# Nanobody swaps against a DUF501 domain-containing protein

Target, a DUF501 domain-containing protein from unclassified Bacillota: MAVARRCRFGQPQALVTSALRESAAAIAPFPTLFWLTCPHIREAVGALENGGMIGRMREKLRRDEEFRTDYVNANRDYAHRREAILEQLDSAWREKVSADMAGVITHAGVGGLVNLEGVKCIHMHVAHWLATEDNPIGREAVATMCGDGGPGLECHDGRCARHRVKEPRATE

Starting nanobody (VHH): QVQLQESGGGLVQPGGSLRLSCAASGDISGLHFVGWYRQSPGKQRELVATILDSGLTFHVYSVKGRFTISRENAKNAWYLQMNSLKPEDTGVYYCHAMFYDGTESWGQGTQVTVSS

In silico complex, binder last:
Amino acid sequence: MAVARRCRFGQPQALVTSALRESAAAIAPFPTLFWLTCPHIREAVGALENGGMIGRMREKLRRDEEFRTDYVNANRDYAHRREAILEQLDSAWREKVSADMAGVITHAGVGGLVNLEGVKCIHMHVAHWLATEDNPIGREAVATMCGDGGPGLECHDGRCARHRVKEPRATE
Amino acid sequence: QVQLQESGGGLVQPGGSLRLSCAASGDISGLHFVGWYRQSPGKQRELVATILDSGLTFHVYSVKGRFTISRENAKNAWYLQMNSLKPEDTGVYYCHAMFYDGTESWGQGTQVTVSS
Repeated sequence: MAVARRCRFGQPQALVTSALRESAAAIAPFPTLFWLTCPHIREAVGALENGGMIGRMREKLRRDEEFRTDYVNANRDYAHRREAILEQLDSAWREKVSADMAGVITHAGVGGLVNLEGVKCIHMHVAHWLATEDNPIGREAVATMCGDGGPGLECHDGRCARHRVKEPRATE
Repeated sequence: QVQLQESGGGLVQPGGSLRLSCAASGDISGLHFVGWYRQSPGKQRELVATILDSGLTFHVYSVKGRFTISRENAKNAWYLQMNSLKPEDTGVYYCHAMFYDGTESWGQGTQVTVSS
């Protein structure tokens, strides 16, 4: 587990995770590569979702071919990064998992999306953008948050410094 | 917020079967994956099985082939079918939900006792 991006207070905004967690009990899949950890950003993205951003992004994907192409490419980049990181950690990983599990690890998009033109949340796209700056939905969310009157990417008081950063629970 | 309610636990003889149910209420939008954990007396809570939003299922080695997780999206429910139960399966079983925003929900737990 590593930090993908830190705020100006030095606290993690997003984490990088491995697609597999191996233990004596199991080899557990976790296709979500980047996780938001900053409570300020989580809340701001939640407000965008409550304001209808998922629906607006689905509509934009339908009507804007260039945006849709960039989004599909961002999902493929995500899958390639996830597989590359797993390969570096364990070059024999394919031998340890079922064909269905390997298929999800190699082909699923941001947050485990099967349909690379679908949108299920904004949170995971913002996490992807924070790590790579290469996600068109994440870019629009961040632009909105940083626009006139928006909450920005950083809190003003370092609120998360008093709390331990938790690795997201994978499939366990 | 989201509340989870387990049912279906009980006392069963070795080799028997039980079916646990978890019903979710509240806003389940943003649900990433769901699953079951268990806690035996004096031990830490441990994963049993998970079903991801993609439909991919995963079971720990100790229950693979005996337990089956499933999900019924129309009812906001998921299930754990437990067959060939053993005394070591005894414990409190908790349903669990993970959301894309990193929040989690847990049920209150249901007791499963496998008594020889």

The site combined helices, strands and loops. The binder's CDR1 lay against target F30, T32 and W35. CDR2 and the adjoining framework followed target A24, A25, A26, A28, P29 and P31, and also reached M101, V104 and K120. CDR3 met target R42, G111, K120, C121, H123 and M124.

All structures and binding outcomes here were computed by a structure prediction model, and none was measured. Numbering is sequential along each chain. Each mutant was compared with the template, the best design up to that point.

## 1. G102F

G102F in CDR3 was a large predicted loss. The glycine had only grazed target R42, and with phenylalanine the model could not place the binder reliably. The loop may need glycine's flexibility, or lack room for a ring.

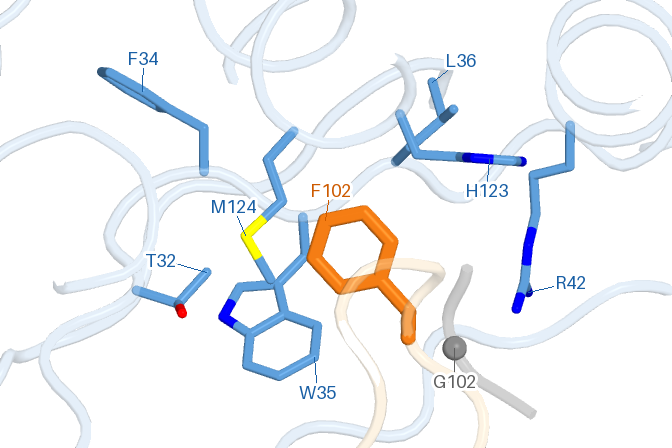
G102F near target W35, R42 and H123, with the old side chain gray, the new one orange and target residues blue. The close-ups each come from a single predicted structure, whose polar contacts are dashed; a bond that most other predictions lack is treated as absent in the text.

## 2. E104N

With E104N in CDR3, the binder was less likely to bind, by the model. Neither glutamate nor asparagine touched the target consistently, although binder L56 lost its contact with target P29. Any effect of removing the charge was probably indirect.

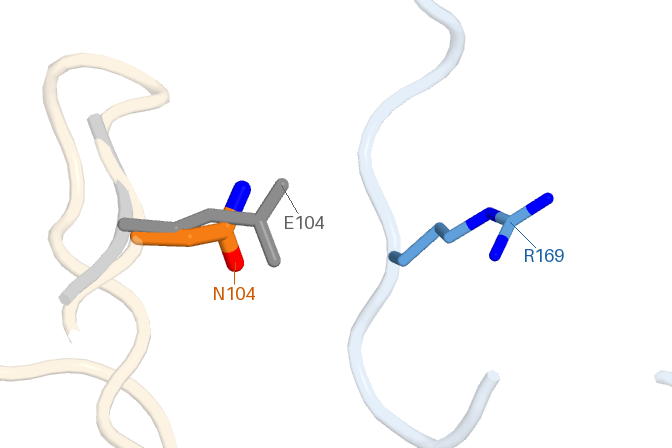
E104N beside target R169.

## 3. E104G

E104G also came out behind in the prediction. Glycine made no lasting contact either, and binder H32 stopped packing against target T32. Both swaps removed a negative charge, which may have mattered, but the contacts did not explain the losses.

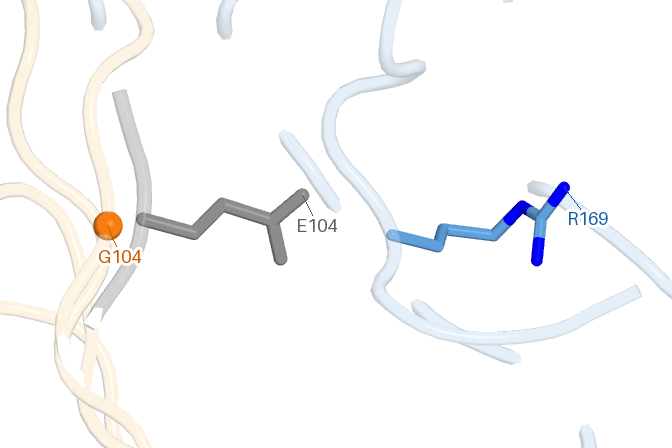
E104G shown with target R169.

## 4. S54G

S54G in CDR2 left predicted affinity about level, and the template stayed. Serine had brushed target G112 and V114, while glycine brushed only V114. Elsewhere, binder F33 gained contact with target R169. The serine side chain apparently contributed little.

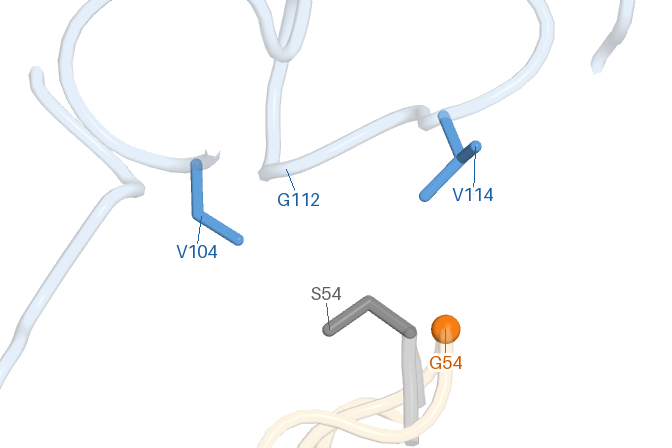
S54G near target V104, G112 and V114.

## 5. Y100F

Y100F in CDR3 made no clear difference to the prediction and was not adopted. Phenylalanine sat against target G111, K120, C121 and M124, just as tyrosine had. This suggested that the six-membered aromatic ring did the work, with the hydroxyl dispensable in this template.

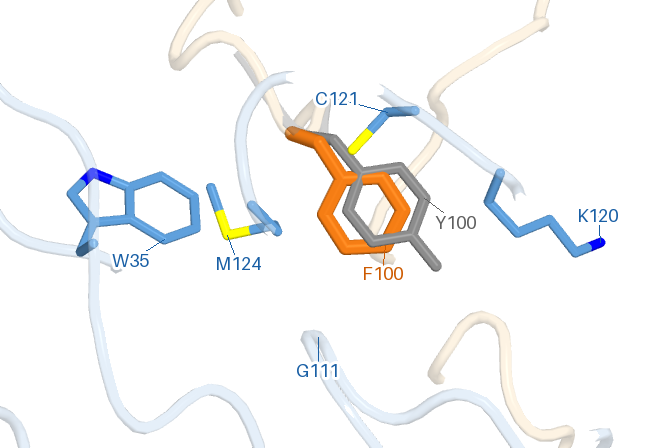
Y100F among target G111, K120, C121 and M124.

## 6. F33T

F33T in CDR1 was a predicted gain and became the template. Phenylalanine had rested on target F30, whereas threonine made no consistent contact. Binder H32 now packed against F30 instead of target T32, and binder H96 reached target R169. Removing the bulky ring may have let its neighbors settle better, outweighing the lost aromatic contact.

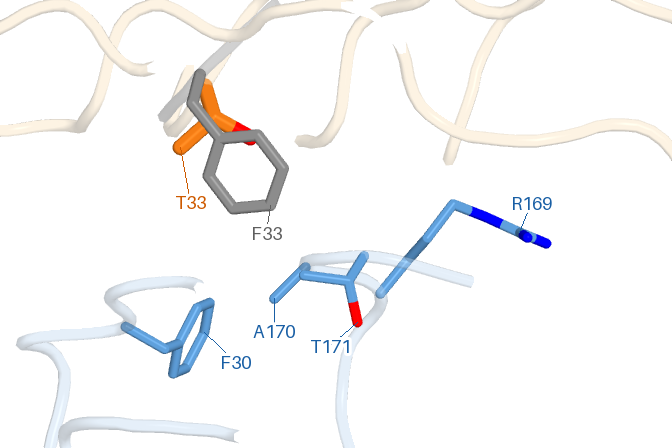
F33T with target F30, R169, A170 and T171.

## 7. D101Y

Predicted affinity was far lower with D101Y in CDR3. Aspartate had leaned on target H123 and hydrogen-bonded through its backbone to target R42. The tyrosine mutant had no dependable binding position. A small acidic side chain plausibly suits these arginine and histidine neighbors better than a large neutral one.

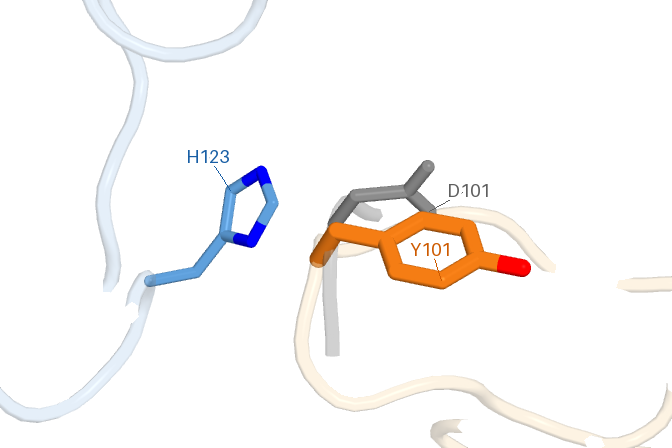
D101Y next to target H123.

## 8. L52F

L52F in CDR2 fell far behind in the prediction. Phenylalanine kept leucine's contacts with target P29 and P31, but binder Y37 lost target R169, and binder Y100 lost target K120. The ring may have fitted the prolines less well than compact leucine, shifting other parts of the interface.

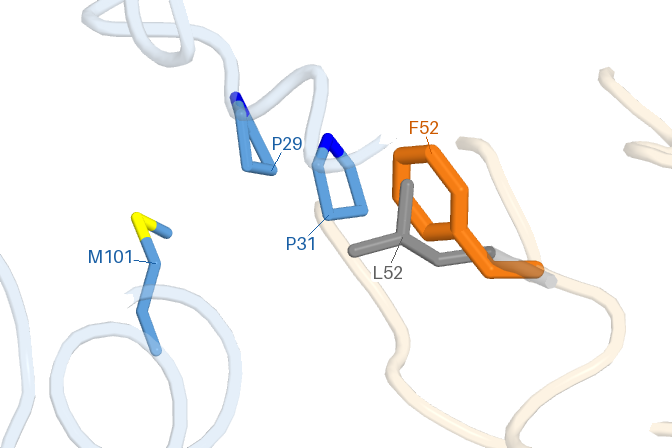
L52F against target P29, P31 and M101.

## 9. S54N

S54N in CDR2 raised predicted affinity and joined F33T in the template. Serine had by then been touching target V104. Asparagine instead hydrogen-bonded to the backbone of target G112 and lay against V114. Its somewhat larger polar side chain probably engaged this loop more fully, since a glycine leaves its backbone accessible.

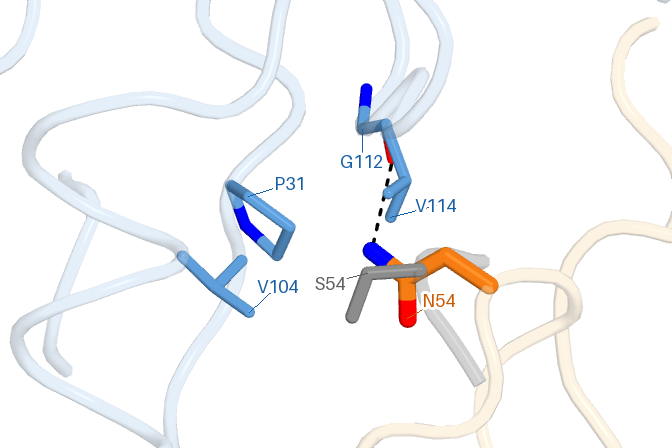
S54N with target P31, V104, G112 and V114.

## 10. L52M

The model rated L52M much less likely to bind. Leucine had sat against target P31, and methionine left the binder's placement uncertain. With both a ring and a flexible chain faring badly, this CDR2 position seemed to need leucine's branched shape as well as its hydrophobicity.

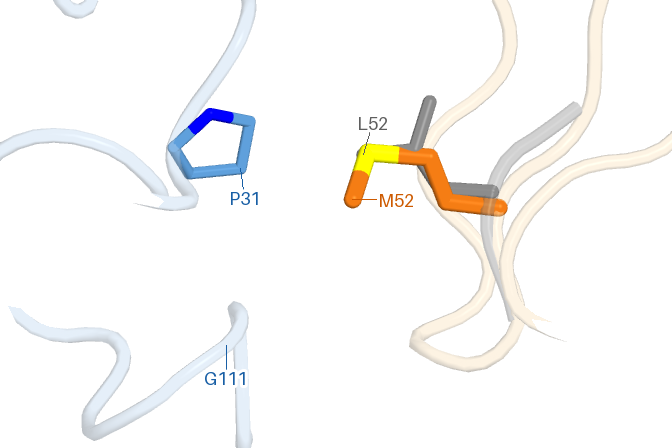
L52M near target P31 and G111.

## 11. D101L

D101L brought a steep predicted loss. Aspartate's contact with target H123 and its backbone hydrogen bond to R42 gave way to a complex the model could not resolve with confidence. Leucine branches much as aspartate does, so charge or polarity probably mattered beyond size alone.

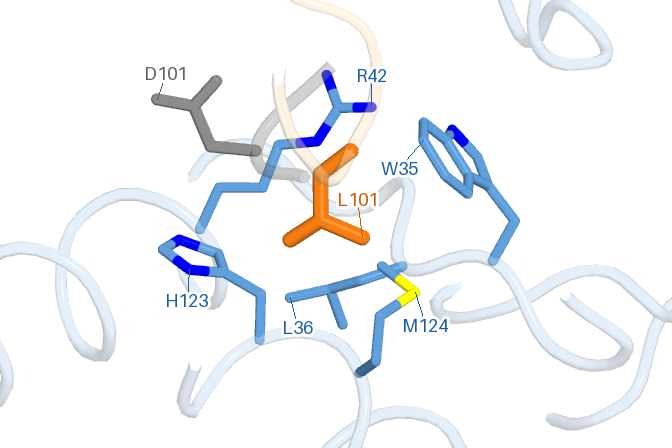
D101L laid onto the earlier design's pose, near target W35, R42 and H123.

## 12. L56Y

L56Y in CDR2 came out far behind in the prediction. Leucine had nestled among target P29, D100, M101 and V104, and no reliable arrangement emerged with tyrosine. This mostly nonpolar patch may be too closely fitted to accept a longer, rigid side chain.

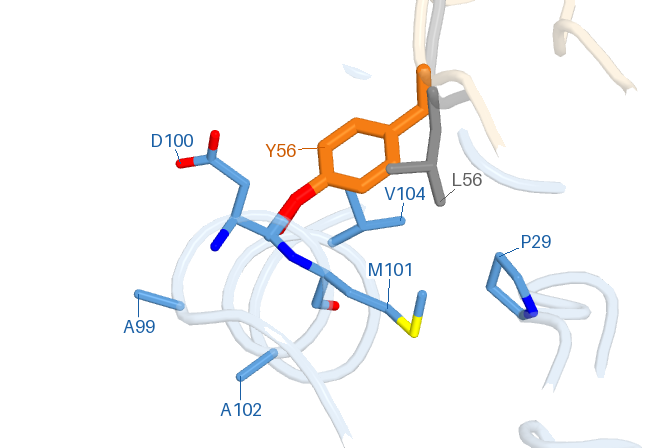
L56Y among target P29, D100, M101 and V104.

## 13. N54T

Predicted affinity was essentially unchanged by N54T, and the template kept asparagine. Threonine gave up the hydrogen bond to target G112 and the contact with V114, resting against target V104 and G112 instead. That bond therefore seemed replaceable: a side chain slightly larger than serine could apparently serve through either hydrogen bonding or packing.

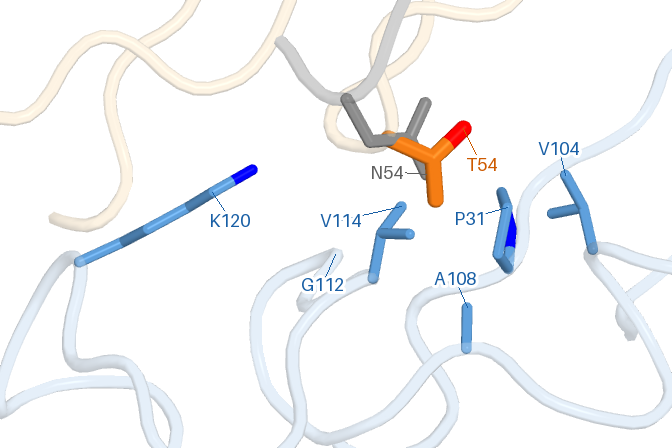
N54T beside target V104, G112 and V114.

## 14. Y100H

Y100H made the binder far less likely to bind, by the model. In this template, tyrosine hydrogen-bonded to the backbone of target G111 while lying against G111, K120, C121 and M124. The histidine mutant could not be positioned with confidence. Since phenylalanine had been tolerated earlier, histidine's smaller, more polar ring was a likelier cause than the missing hydroxyl.

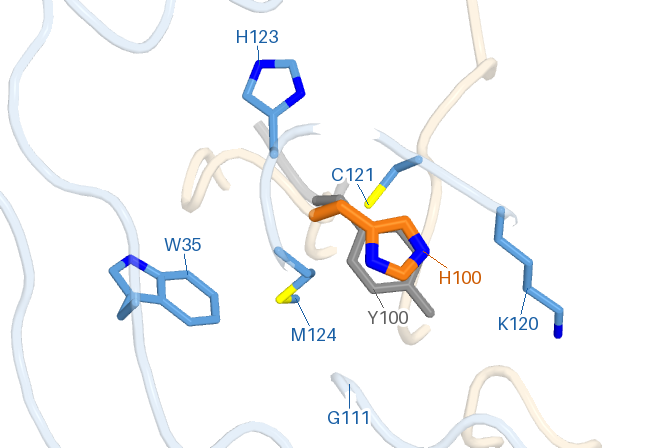
Y100H with target G111, K120, C121 and M124.

## 15. H32M

A large predicted loss followed H32M in CDR1. Histidine had fitted against target F30 and W35 and hydrogen-bonded to target T32. With methionine, the model found no convincing complex. The spot probably suits a flat ring that can both meet aromatic neighbors and form a hydrogen bond.

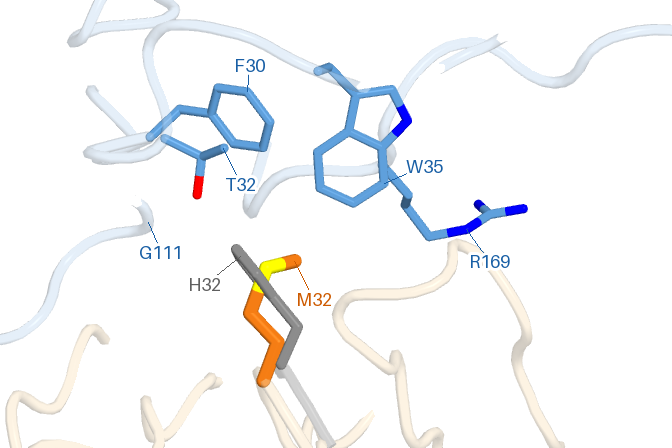
H32M near target F30, T32 and W35.

## 16. D101F

D101F lowered predicted affinity sharply. Where aspartate had met target H123 and R42, phenylalanine left the binding geometry in doubt, as tyrosine and leucine had. The bond to R42 used the binder's backbone, so these swaps may have disturbed the loop's shape as well as removing its charge at this position.

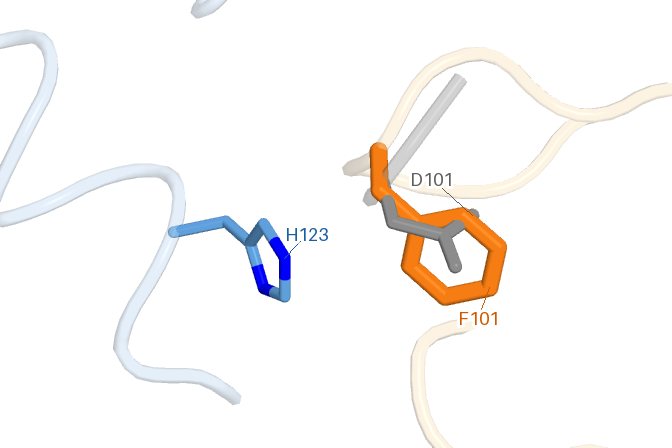
D101F alongside target H123.

## 17. L56V

L56V was much less likely to bind, by the model. Valine kept target V104 but lost leucine's contacts with P29, D100 and M101. A new salt bridge between binder E104 and target K166 did not compensate. Valine seemed too short to span the patch for which tyrosine had seemed too large.

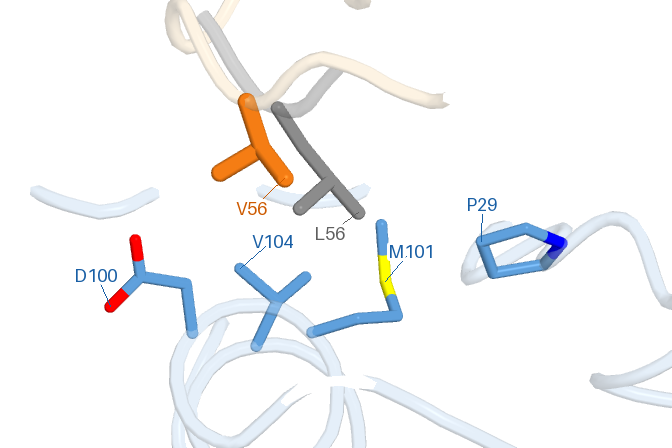
L56V with target P29, D100, M101 and V104.

## The best design and what the target wants

The best design carried F33T+S54N: QVQLQESGGGLVQPGGSLRLSCAASGDISGLHTVGWYRQSPGKQRELVATILDNGLTFHVYSVKGRFTISRENAKNAWYLQMNSLKPEDTGVYYCHAMFYDGTESWGQGTQVTVSS

It came out far ahead of the start in the prediction, although the model was only moderately confident of its interface.

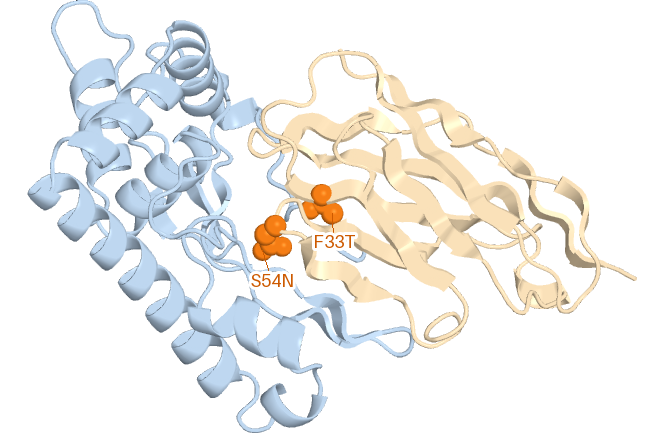
The whole final complex, with the target pale blue, the binder pale orange and the side chains changed from the start as orange spheres.

In CDR2, the predictions favor leucine at binder 52, against target P31, and at binder 56, against target P29, M101 and V104. Other hydrophobic or aromatic shapes tried there fared much worse. Binder 54 favors a modest polar side chain, asparagine or threonine, beside target G112.

In CDR1, they favor binder H32 against target F30, T32 and W35, with threonine rather than phenylalanine at binder 33. In CDR3, they favor a six-membered aromatic ring at binder 100, aspartate at 101 near target R42 and H123, and glycine at 102. Glutamate is favored at binder 104, which formed a salt bridge with target R169 in the final model, though that contact was absent when the position was varied.

Other modelled contacts went untested. Binder D53 formed a salt bridge with target K120. Binder F58, V60 and Y61 lined the target from A24 to P29, with a backbone hydrogen bond between Y61 and target A25. Binder H96, M98 and W106 gathered around target R169, and binder L47 touched target T171.

The predictions argue against hydrophobic or aromatic replacements for binder D101, a bulky ring at 102, histidine at 100, methionine at 32, and removing the charge at 104.